# A nanobody against ribosome-binding factor A

The target is bacterial ribosome-binding factor A, and the binder is a nanobody, numbered sequentially along its chain. Nothing here is measured: every structure and every outcome comes from computation.

Target sequence: MSRSARVGDLLIEELSDLLLREIKDPRIGFVTITEAEVSDDLRHARVYVVTHETGEERQRTLEGLQSARSYLRAALGRRLRLRYIPELTFCIDETLERGLRIHEILKSLETGEKLDGQGS

Starting design: QVQLQESGGGLVQPGGSLRLSCAASGSIRMINLMGWYRQAPGKQREQVATINLGGITIYADSVKGRFTISRDNAKNTVYLQMNSLKPEDTAVYYCNALAFLGGGKTYESWGQGTQVTVSS

The two are predicted to dock like this:
């Protein structure tokens, strides 16, 4: 297992706990972490989430997560024994959101028709 | 891989109750999300109830106040207590989970489904 994958595992576990226990931002609704991609230099991480929300509520949750990045990074520093805590970027897991909602093909135009067969 | 085993479906009269169970097995480090979906003949699969790692729940409006989702993290099991059942609750009920096995991402799994029939 690579160092970036190992850090990704730590981020999934600790961020999941932090989001459930410590985040008080009213913009952040129901959110679940699905993946953490850590860069090879360990300085950046893309954190993918599902929200069970659509449209403006989903966008508002994403904005709340982005605004909480500094707080979350500081909290991770208190929990993890890493030389450097990666900078966090939150993204919607579009593929998994589609899988969790079997009527994904009825989604609005803003997300388009992102079926499994069309890929990333 | 994660395997989901559902139980508890059956035939019940209107106003009756059923309790569904779903046990997850495999090399699981964390189950980030568990839930129940249902699909009636000729209809799309819909979310019924979802519960995250911290016990926060989301319910479909049509089941609020009648259904209760809960989980036992030690057993990796989710339950759906269904009270005051109505004919429109008749469907195949599917267990769904987002499980973290390591390696930087979660995996979605679905159960085989259990039939719930509400009829006099």
């Amino acid at each position: 297992m690579s160092r970036s994958a190992r850090v990704g595992d730590l981020l999934i576990e600790e961020l999941s706990d932090l989001l459930l226990r410590e985040i008080k931002d009213p913009r952040i609704g129901f959110v679940t972490i699905t993946e953490a991609e850590v860069s090879d230099d360990l300085r950046h991480a893309r954190v993918y989430v599902v929200t069970h929300e659509t449209g403006e509520e989903r966008q508002r949750t994403l904005e709340g997560l982005q605004s909480a990045r500094s707080y979350l990074r500081a909290a991770l520093g208190r929990r993890l024994r890493l030389r450097y805590i990666p900078e966090l970027t939150f993204c919607i897991d579009e593929t998994l959101e589609r899988g969790l909602r079997i009527h994904e093909i009825l989604k609005s135009l803003e997300t388009g028709e992102k079926l499994d067969g069309q890929g990333s | 891989q994660v395997q989901l085993q559902e139980s508890g479906g059956g035939l019940v009269q209107p106003g009756g109750s059923l309790r569904l169970s779903c046990a997850a097995s495999g090399s699981i480090r964390m189950i980030n999300l568990m839930g129940w979906y249902r699909q009636a003949p000729g209809k799309q699969r819909e979310q019924v109830a979802t519960i995250n790692l911290g016990g926060i729940t989301i319910y479909a409006d049509s089941v609020k106040g009648r259904f209760t989702i809960s989980r036992d993290n030690a057993k990796n099991t989710v339950y759906l207590q269904m009270n005051s059942l109505k004919p429109e609750d008749t469907a195949v009920y599917y267990c769904n989970a987002l499980a973290f096995l390591g390696g930087g991402k979660t995996y979605e799994s679905w159960g085989q489904g259990t039939q719930v029939t509400v009829s006099s």

The nanobody spans a target helix, a strand and neighboring loops. In CDR1, Arg29 forms salt bridges with target Asp9 and Glu13, and Asn32 hydrogen-bonds to the backbone of target Ile33. CDR2 gathers around target Phe30. In CDR3, Phe100 lies against the helix, the backbone of Gly103 and Gly104 bonds to target Asp9, and Gly104 and Thr106 pair with the target strand at Ala36 and Thr34.

Each design is built from, and compared with, the best so far, called the incumbent. All replacements are in the binder.

## Asparagine 32 to leucine, phenylalanine 100 to leucine, glycine 104 to serine, glutamate 108 to phenylalanine

For these replacements, the predicted binding verdict is unfavorable. Leu32 trades a hydrogen bond for packing on target Ile12 and Thr34, while Leu100 keeps only Ile12 of its helix partners. Ser104 still bonds to target Asp9, and Phe108 adds contact with target Leu100. The pose shifts, obscuring which change matters.

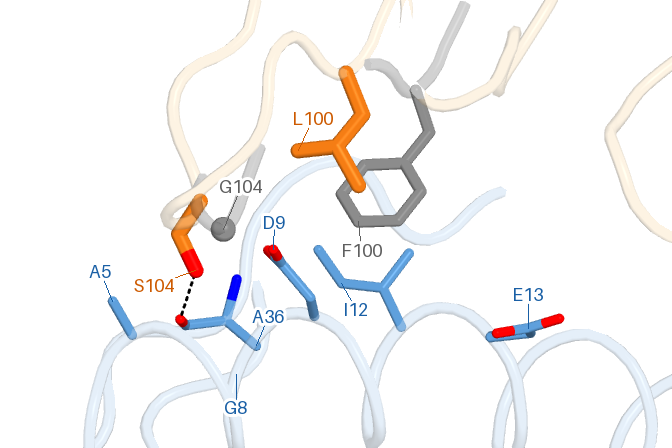
Glycine 104 to serine and phenylalanine 100 to leucine near target Asp9, Ile12 and Ala36, with old side chains gray, new ones orange and target residues blue. Dashes in these pictures mark polar contacts in a single prediction; the text follows the consensus of the predictions, so the two can differ.

## Arginine 29 to glutamine, asparagine 32 to threonine, asparagine 96 to threonine, leucine 98 to aspartate

Were the binder to take on this set, the expected result would be a large loss of binding. No reliable pose emerges. Removing the charge that pairs with target Asp9 and Glu13 may hurt, as may putting a carboxylate against target Leu96.

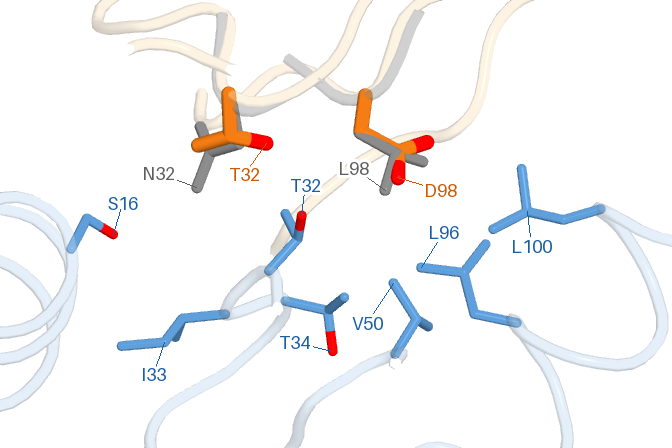
Asparagine 32 to threonine and leucine 98 to aspartate, laid onto the earlier pose near target Ile33, Thr34 and Leu96.

## Leucine 33 to methionine, glutamate 108 to arginine

With this pair in place, the binder is predicted to bind about the same. In a shifted pose, Met33 keeps target Phe30 and exchanges His52 for Val50. Arg108 rests on target Leu96 as glutamate does, suggesting that this contact depends little on charge. The incumbent stays.

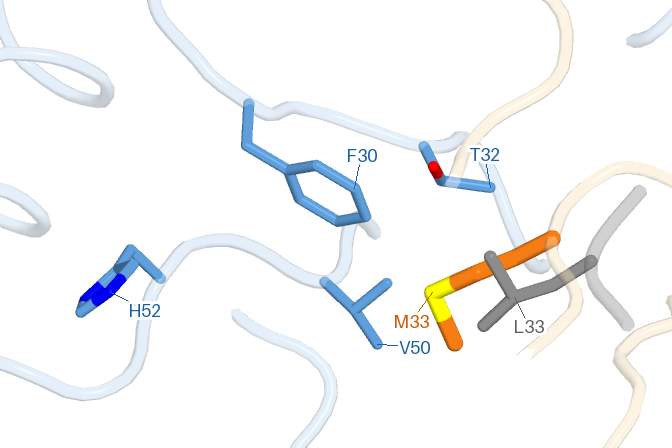
Leucine 33 to methionine among target Phe30, Val50 and His52.

## Methionine 30 to serine, glycine 54 to arginine, leucine 98 to arginine, glycine 103 to aspartate

Once this variant is adopted, the binder is expected to bind far more loosely. Its placement is uncertain, so explanations are tentative. Ser30 is short for methionine's packing on target Ile12 and Glu13, Arg98 brings charge toward target Leu96, and Asp103 puts an acid where the backbone meets target Asp9.

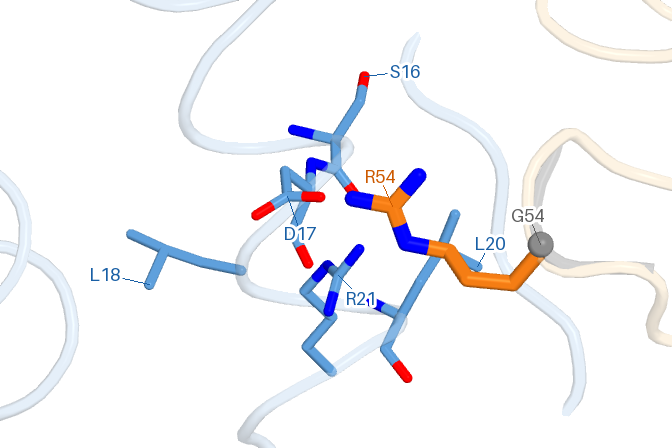
Glycine 54 to arginine, laid onto the earlier pose near target Asp17, Leu20 and Arg21.

## Asparagine 32 to leucine, glycine 104 to methionine

The computed verdict on this pair is strongly unfavorable, and the model cannot place the binder with confidence. Leu32 lacks asparagine's hydrogen-bonding amide. Met104 adds bulk where the backbone approaches target Asp9 and Ala36, and may not fit.

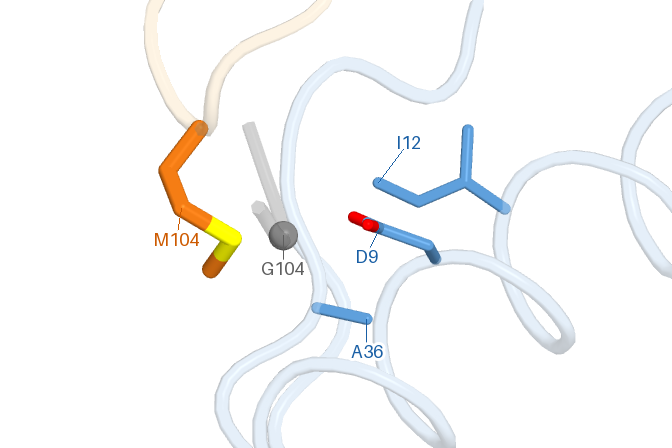
Glycine 104 to methionine beside target Asp9, Ile12 and Ala36.

## Asparagine 32 to glutamine, isoleucine 56 to phenylalanine

Making these replacements would leave predicted binding essentially unchanged. Gln32 preserves the amide's bond to the backbone of target Ile33 and also touches Thr32, while Phe56 takes over the packing on target Phe30. Similar chemistry does similar work, and the incumbent stays.

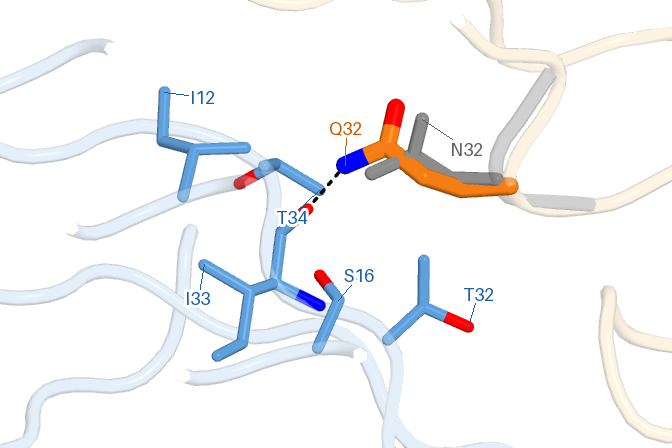
Asparagine 32 to glutamine near target Thr32, Ile33 and Thr34.

## Leucine 53 to isoleucine, glycine 103 to lysine

Carrying this pair, the binder is predicted to bind much worse, with no dependable pose. Ile53 moves the branch in a side chain that meets target Leu20. Lysine might seem suited to target Asp9, but Gly103 binds it through the backbone, possibly in a shape that needs glycine's flexibility.

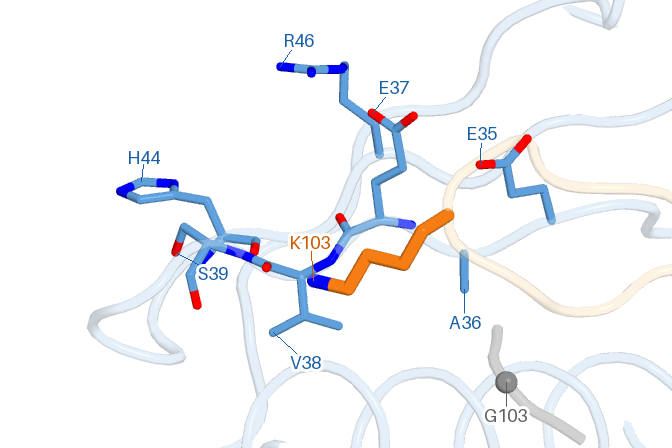
Glycine 103 to lysine, laid onto the earlier pose near target Glu35, Ala36 and Glu37.

## Glycine 54 to alanine, leucine 101 to arginine

With this variant adopted, modelled binding becomes far looser and the pose uncertain. Gly54 only grazes target Leu20, and Leu101 has no steady partner, so the contacts do not explain the loss.

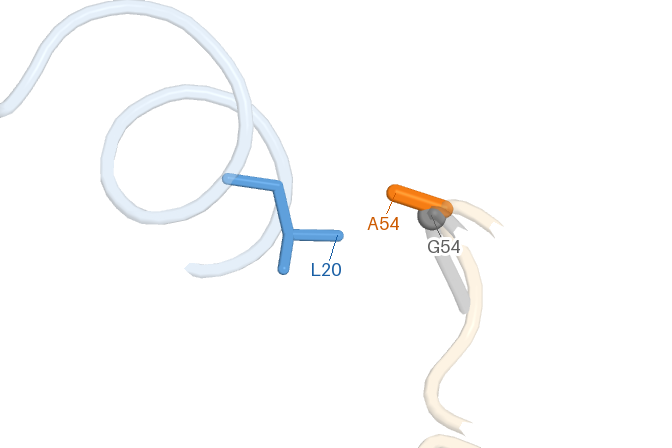
Glycine 54 to alanine, laid onto the earlier pose beside target Leu20.

## Isoleucine 56 to glycine, phenylalanine 100 to leucine

For this pair, the predicted verdict is favorable. Gly56 all but leaves target Phe30. Leu100 keeps target Ile12 and Glu13 but releases Asp9, against which the binder's Arg29 now packs. Less bulk may ease the fit, though the contacts show no clear cause. This design becomes the incumbent.

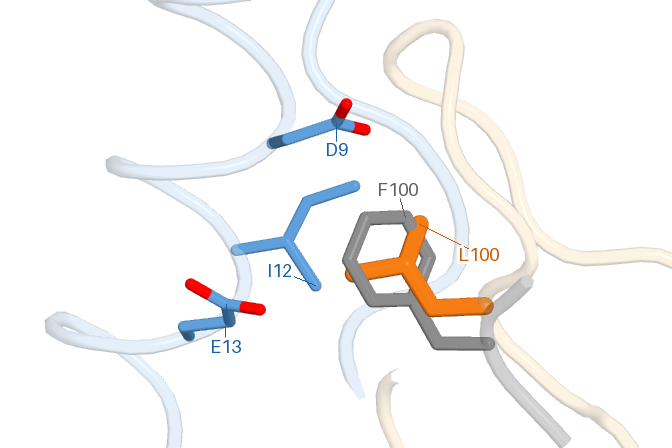
Phenylalanine 100 to leucine against target Asp9, Ile12 and Glu13.

## Glycine 54 to arginine, lysine 105 to threonine

Were the binder to accept these, a loss of binding would be expected. Yet Arg54 gains packing on target Leu19 and Leu20 and a bond to the Leu19 backbone, and Thr105 bonds to the backbone of target Thr34. Losing glycine's flexibility, or lysine's charge beside target Glu35, may outweigh those gains.

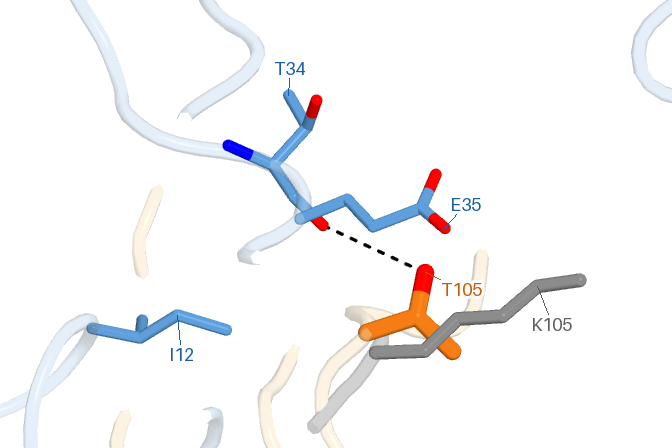
Lysine 105 to threonine near target Ile12, Thr34 and Glu35.

## Isoleucine 58 to leucine, leucine 98 to isoleucine

With these isomers in place, the binder is predicted to bind much worse, and no trustworthy pose results. The original side chains meet target Phe30 and His52 from position 58, and target Leu96 from position 98. Only branching changes, and the contacts offer no explanation.

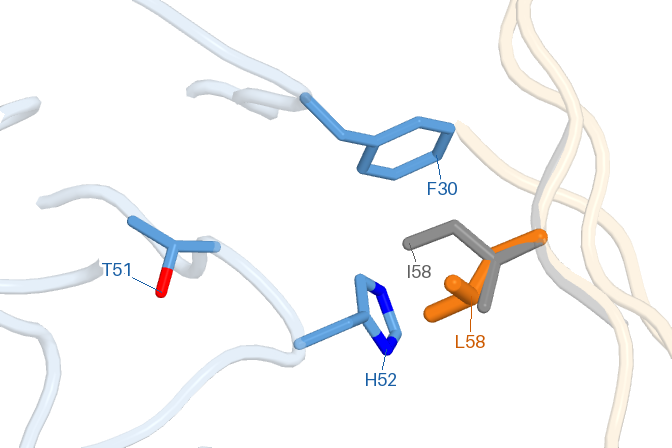
Isoleucine 58 to leucine, laid onto the earlier pose near target Phe30 and His52.

## Asparagine 32 to threonine, leucine 100 to valine

Once these are adopted, the binder is expected to bind more loosely. Thr32 loses the bond to target Ile33 without finding firm packing, and Val100 lets go of target Glu13. The pose shifts, and the salt bridge from the binder's Arg29 to Glu13 disappears.

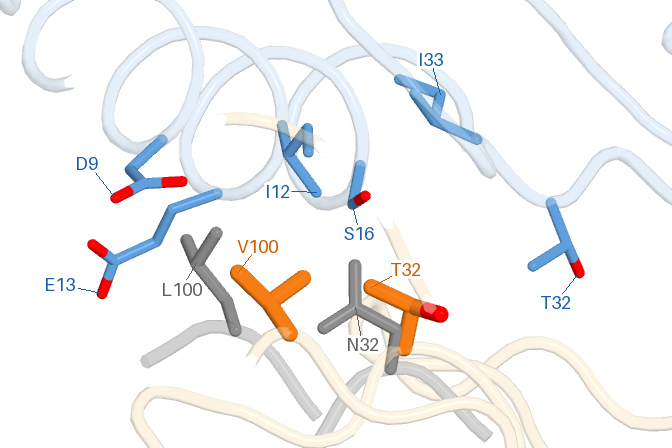
Asparagine 32 to threonine and leucine 100 to valine near target Ile12, Glu13 and Ile33.

## Asparagine 32 to leucine, isoleucine 58 to leucine, leucine 98 to isoleucine, threonine 106 to glycine

The computed verdict on this set is favorable. Gly106 gives up threonine's side-chain contacts with target Thr34 but keeps the backbone pairing. In a shifted pose, Leu32 and Ile98 both pack on Thr34, while Leu58 holds target Phe30 and His52.

The replacements at 32, 58 and 98 have all appeared in losing designs. Trimming residue 106 perhaps makes room for the new packing, though no design tests this alone. All four pass into the new incumbent.

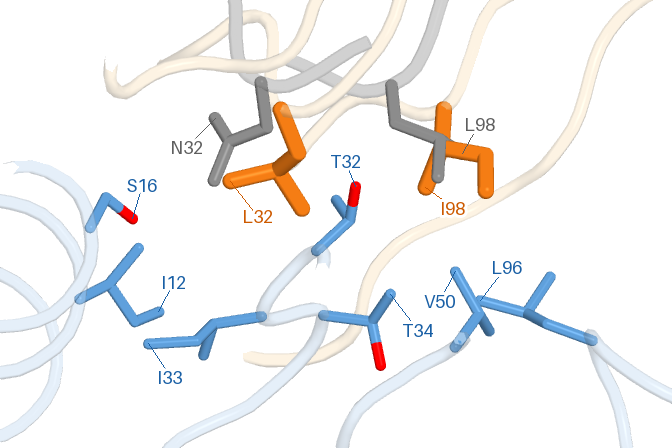
Asparagine 32 to leucine and leucine 98 to isoleucine around target Thr34 and Leu96.

## Leucine 58 to isoleucine, glycine 104 to serine, glycine 106 to threonine, tyrosine 107 to histidine

Taking on this set would bring a large predicted loss of binding. Ile58 keeps the same partners, while Ser104 and His107 have no steady ones. Thr106 loses the backbone pairing with target Thr34, and the binder's Ile98 and Lys105 leave the strand, suggesting that CDR3 no longer lies closely along it.

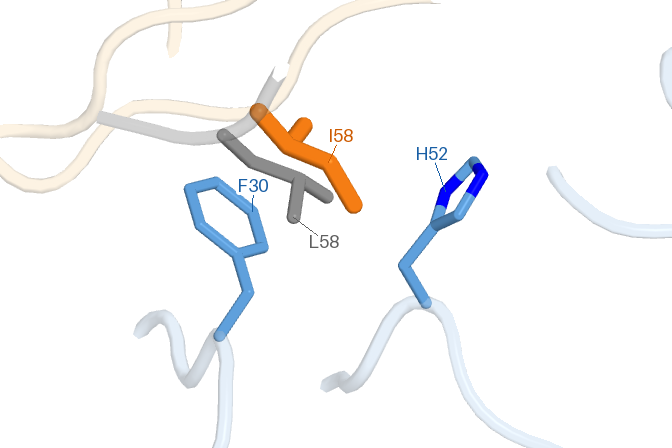
Leucine 58 to isoleucine beside target Phe30 and His52.

## Isoleucine 51 to phenylalanine, leucine 58 to phenylalanine

With these rings in place, the binder is predicted to bind much worse. Position 51 has no steady target contact before or after. Phe58 loses target Phe30 and His52, and the binder's Thr50 also leaves Phe30. The added bulk may displace CDR2.

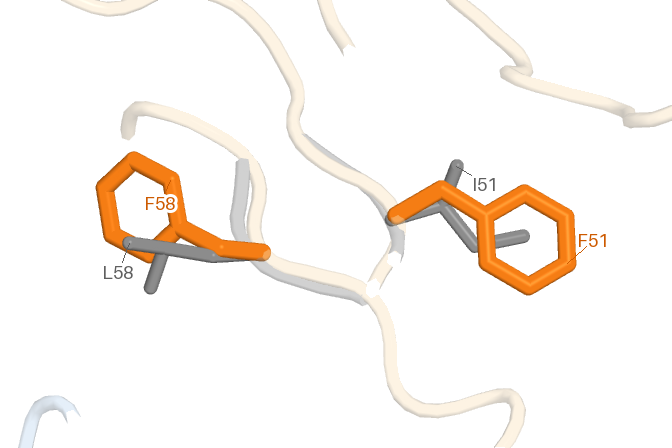
Leucine 58 to phenylalanine and isoleucine 51 to phenylalanine, with the old binder laid onto the new pose and no target residue close enough to draw.

## Threonine 50 to phenylalanine, leucine 100 to alanine

Once this pair is adopted, the binder is expected to bind more tightly. Phe50 reaches target His52 as well as Phe30, plausibly because a ring suits these aromatic neighbors, and framework Gln47 gains a hydrogen bond to His52. Ala100 surrenders only the faint contacts that leucine retains by now. Both replacements enter the incumbent.

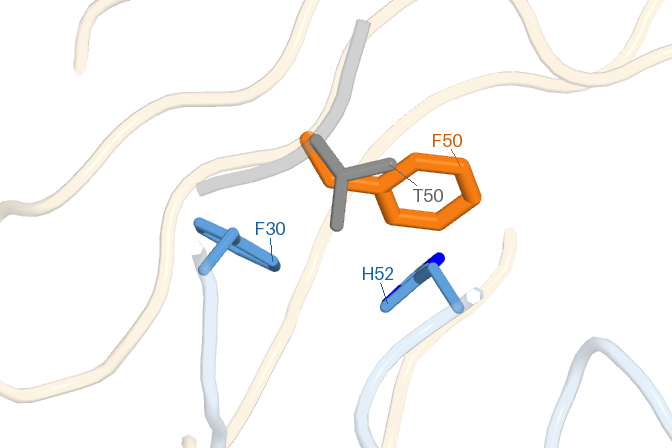
Threonine 50 to phenylalanine against target Phe30 and His52.

## Glycine 54 to asparagine, glutamate 108 to aspartate

For this pair, the predicted verdict is unfavorable. Asn54 packs on target Asp17 and Leu20, but the binder's Asn52 and Leu53 each lose packing. In the incumbent, Glu108 forms salt bridges with target Arg98 and Arg101. Asp108, probably too short to reach them, rests on target Leu96 instead.

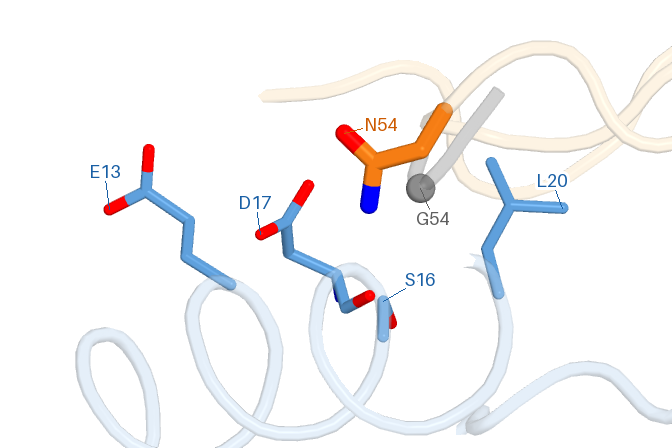
Glycine 54 to asparagine near target Ser16, Asp17 and Leu20.

## Glycine 56 to lysine, glycine 106 to glutamine

Were the binder to take these on, predicted binding would fall sharply. Lys56 gains target Leu20, Phe30 and a bond to the Gly29 backbone. Gln106, however, trades its pairing with target Thr34 for packing on Leu96. The pose shifts, and the binder's Gly103 and Gly104 lose their bonds to target Asp9.

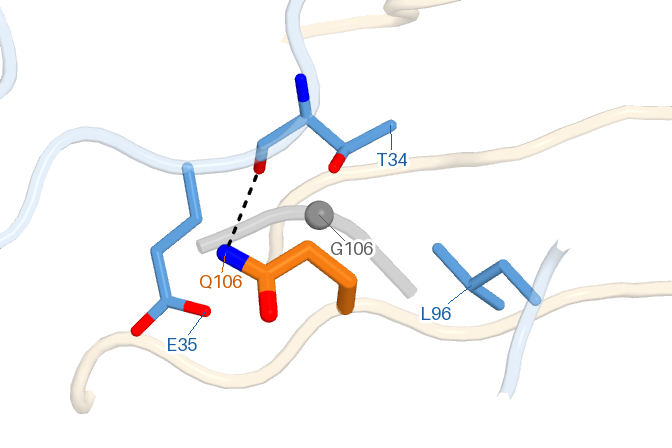
Glycine 106 to glutamine near target Thr34, Glu35 and Leu96.

## What the target asks of a binder

The best design carries Leu32, Phe50, Gly56, Leu58, Ile98, Ala100 and Gly106. Its modelled interface is confident, and it is predicted to bind far better than the start.

Final design: QVQLQESGGGLVQPGGSLRLSCAASGSIRMILLMGWYRQAPGKQREQVAFINLGGGTLYADSVKGRFTISRDNAKNTVYLQMNSLKPEDTAVYYCNAIAALGGGKGYESWGQGTQVTVSS

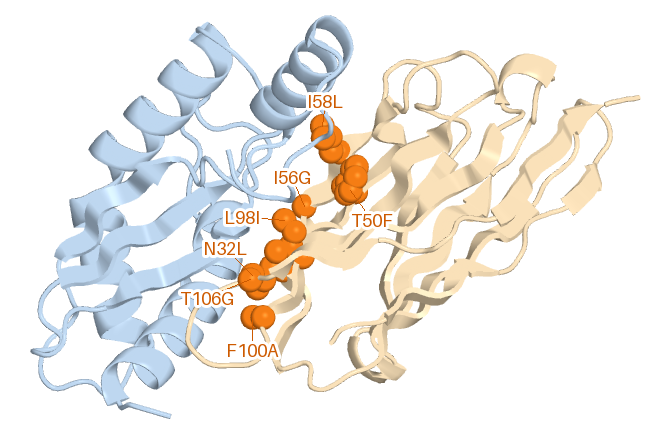
The final complex, with the target pale blue, the binder pale orange and side chains that differ from the start as orange spheres.

The predictions favor nonpolar side chains around target Phe30 and His52, supplied by the binder's Leu33, Phe50 and Leu58. They favor aliphatic packing from Leu32 and Ile98 on target Thr34, and from Met30 and Leu53 on target Ile12. Complementary charges complete the site: Arg29 meets target Asp9, and Glu108 reaches target Arg98 and Arg101.

Elsewhere they favor small residues. Glycines 103, 104 and 106 present the CDR3 backbone to target Asp9, Ala36 and Thr34, and positions 56 and 100 need little bulk.

The predictions count against side chains at 54, 103 or 104, charge at 98, rings at 51 and 58 together, and enlarging 106 once it is glycine. Because replacements always come in groups, these preferences are inferences, and each may depend on its neighbors.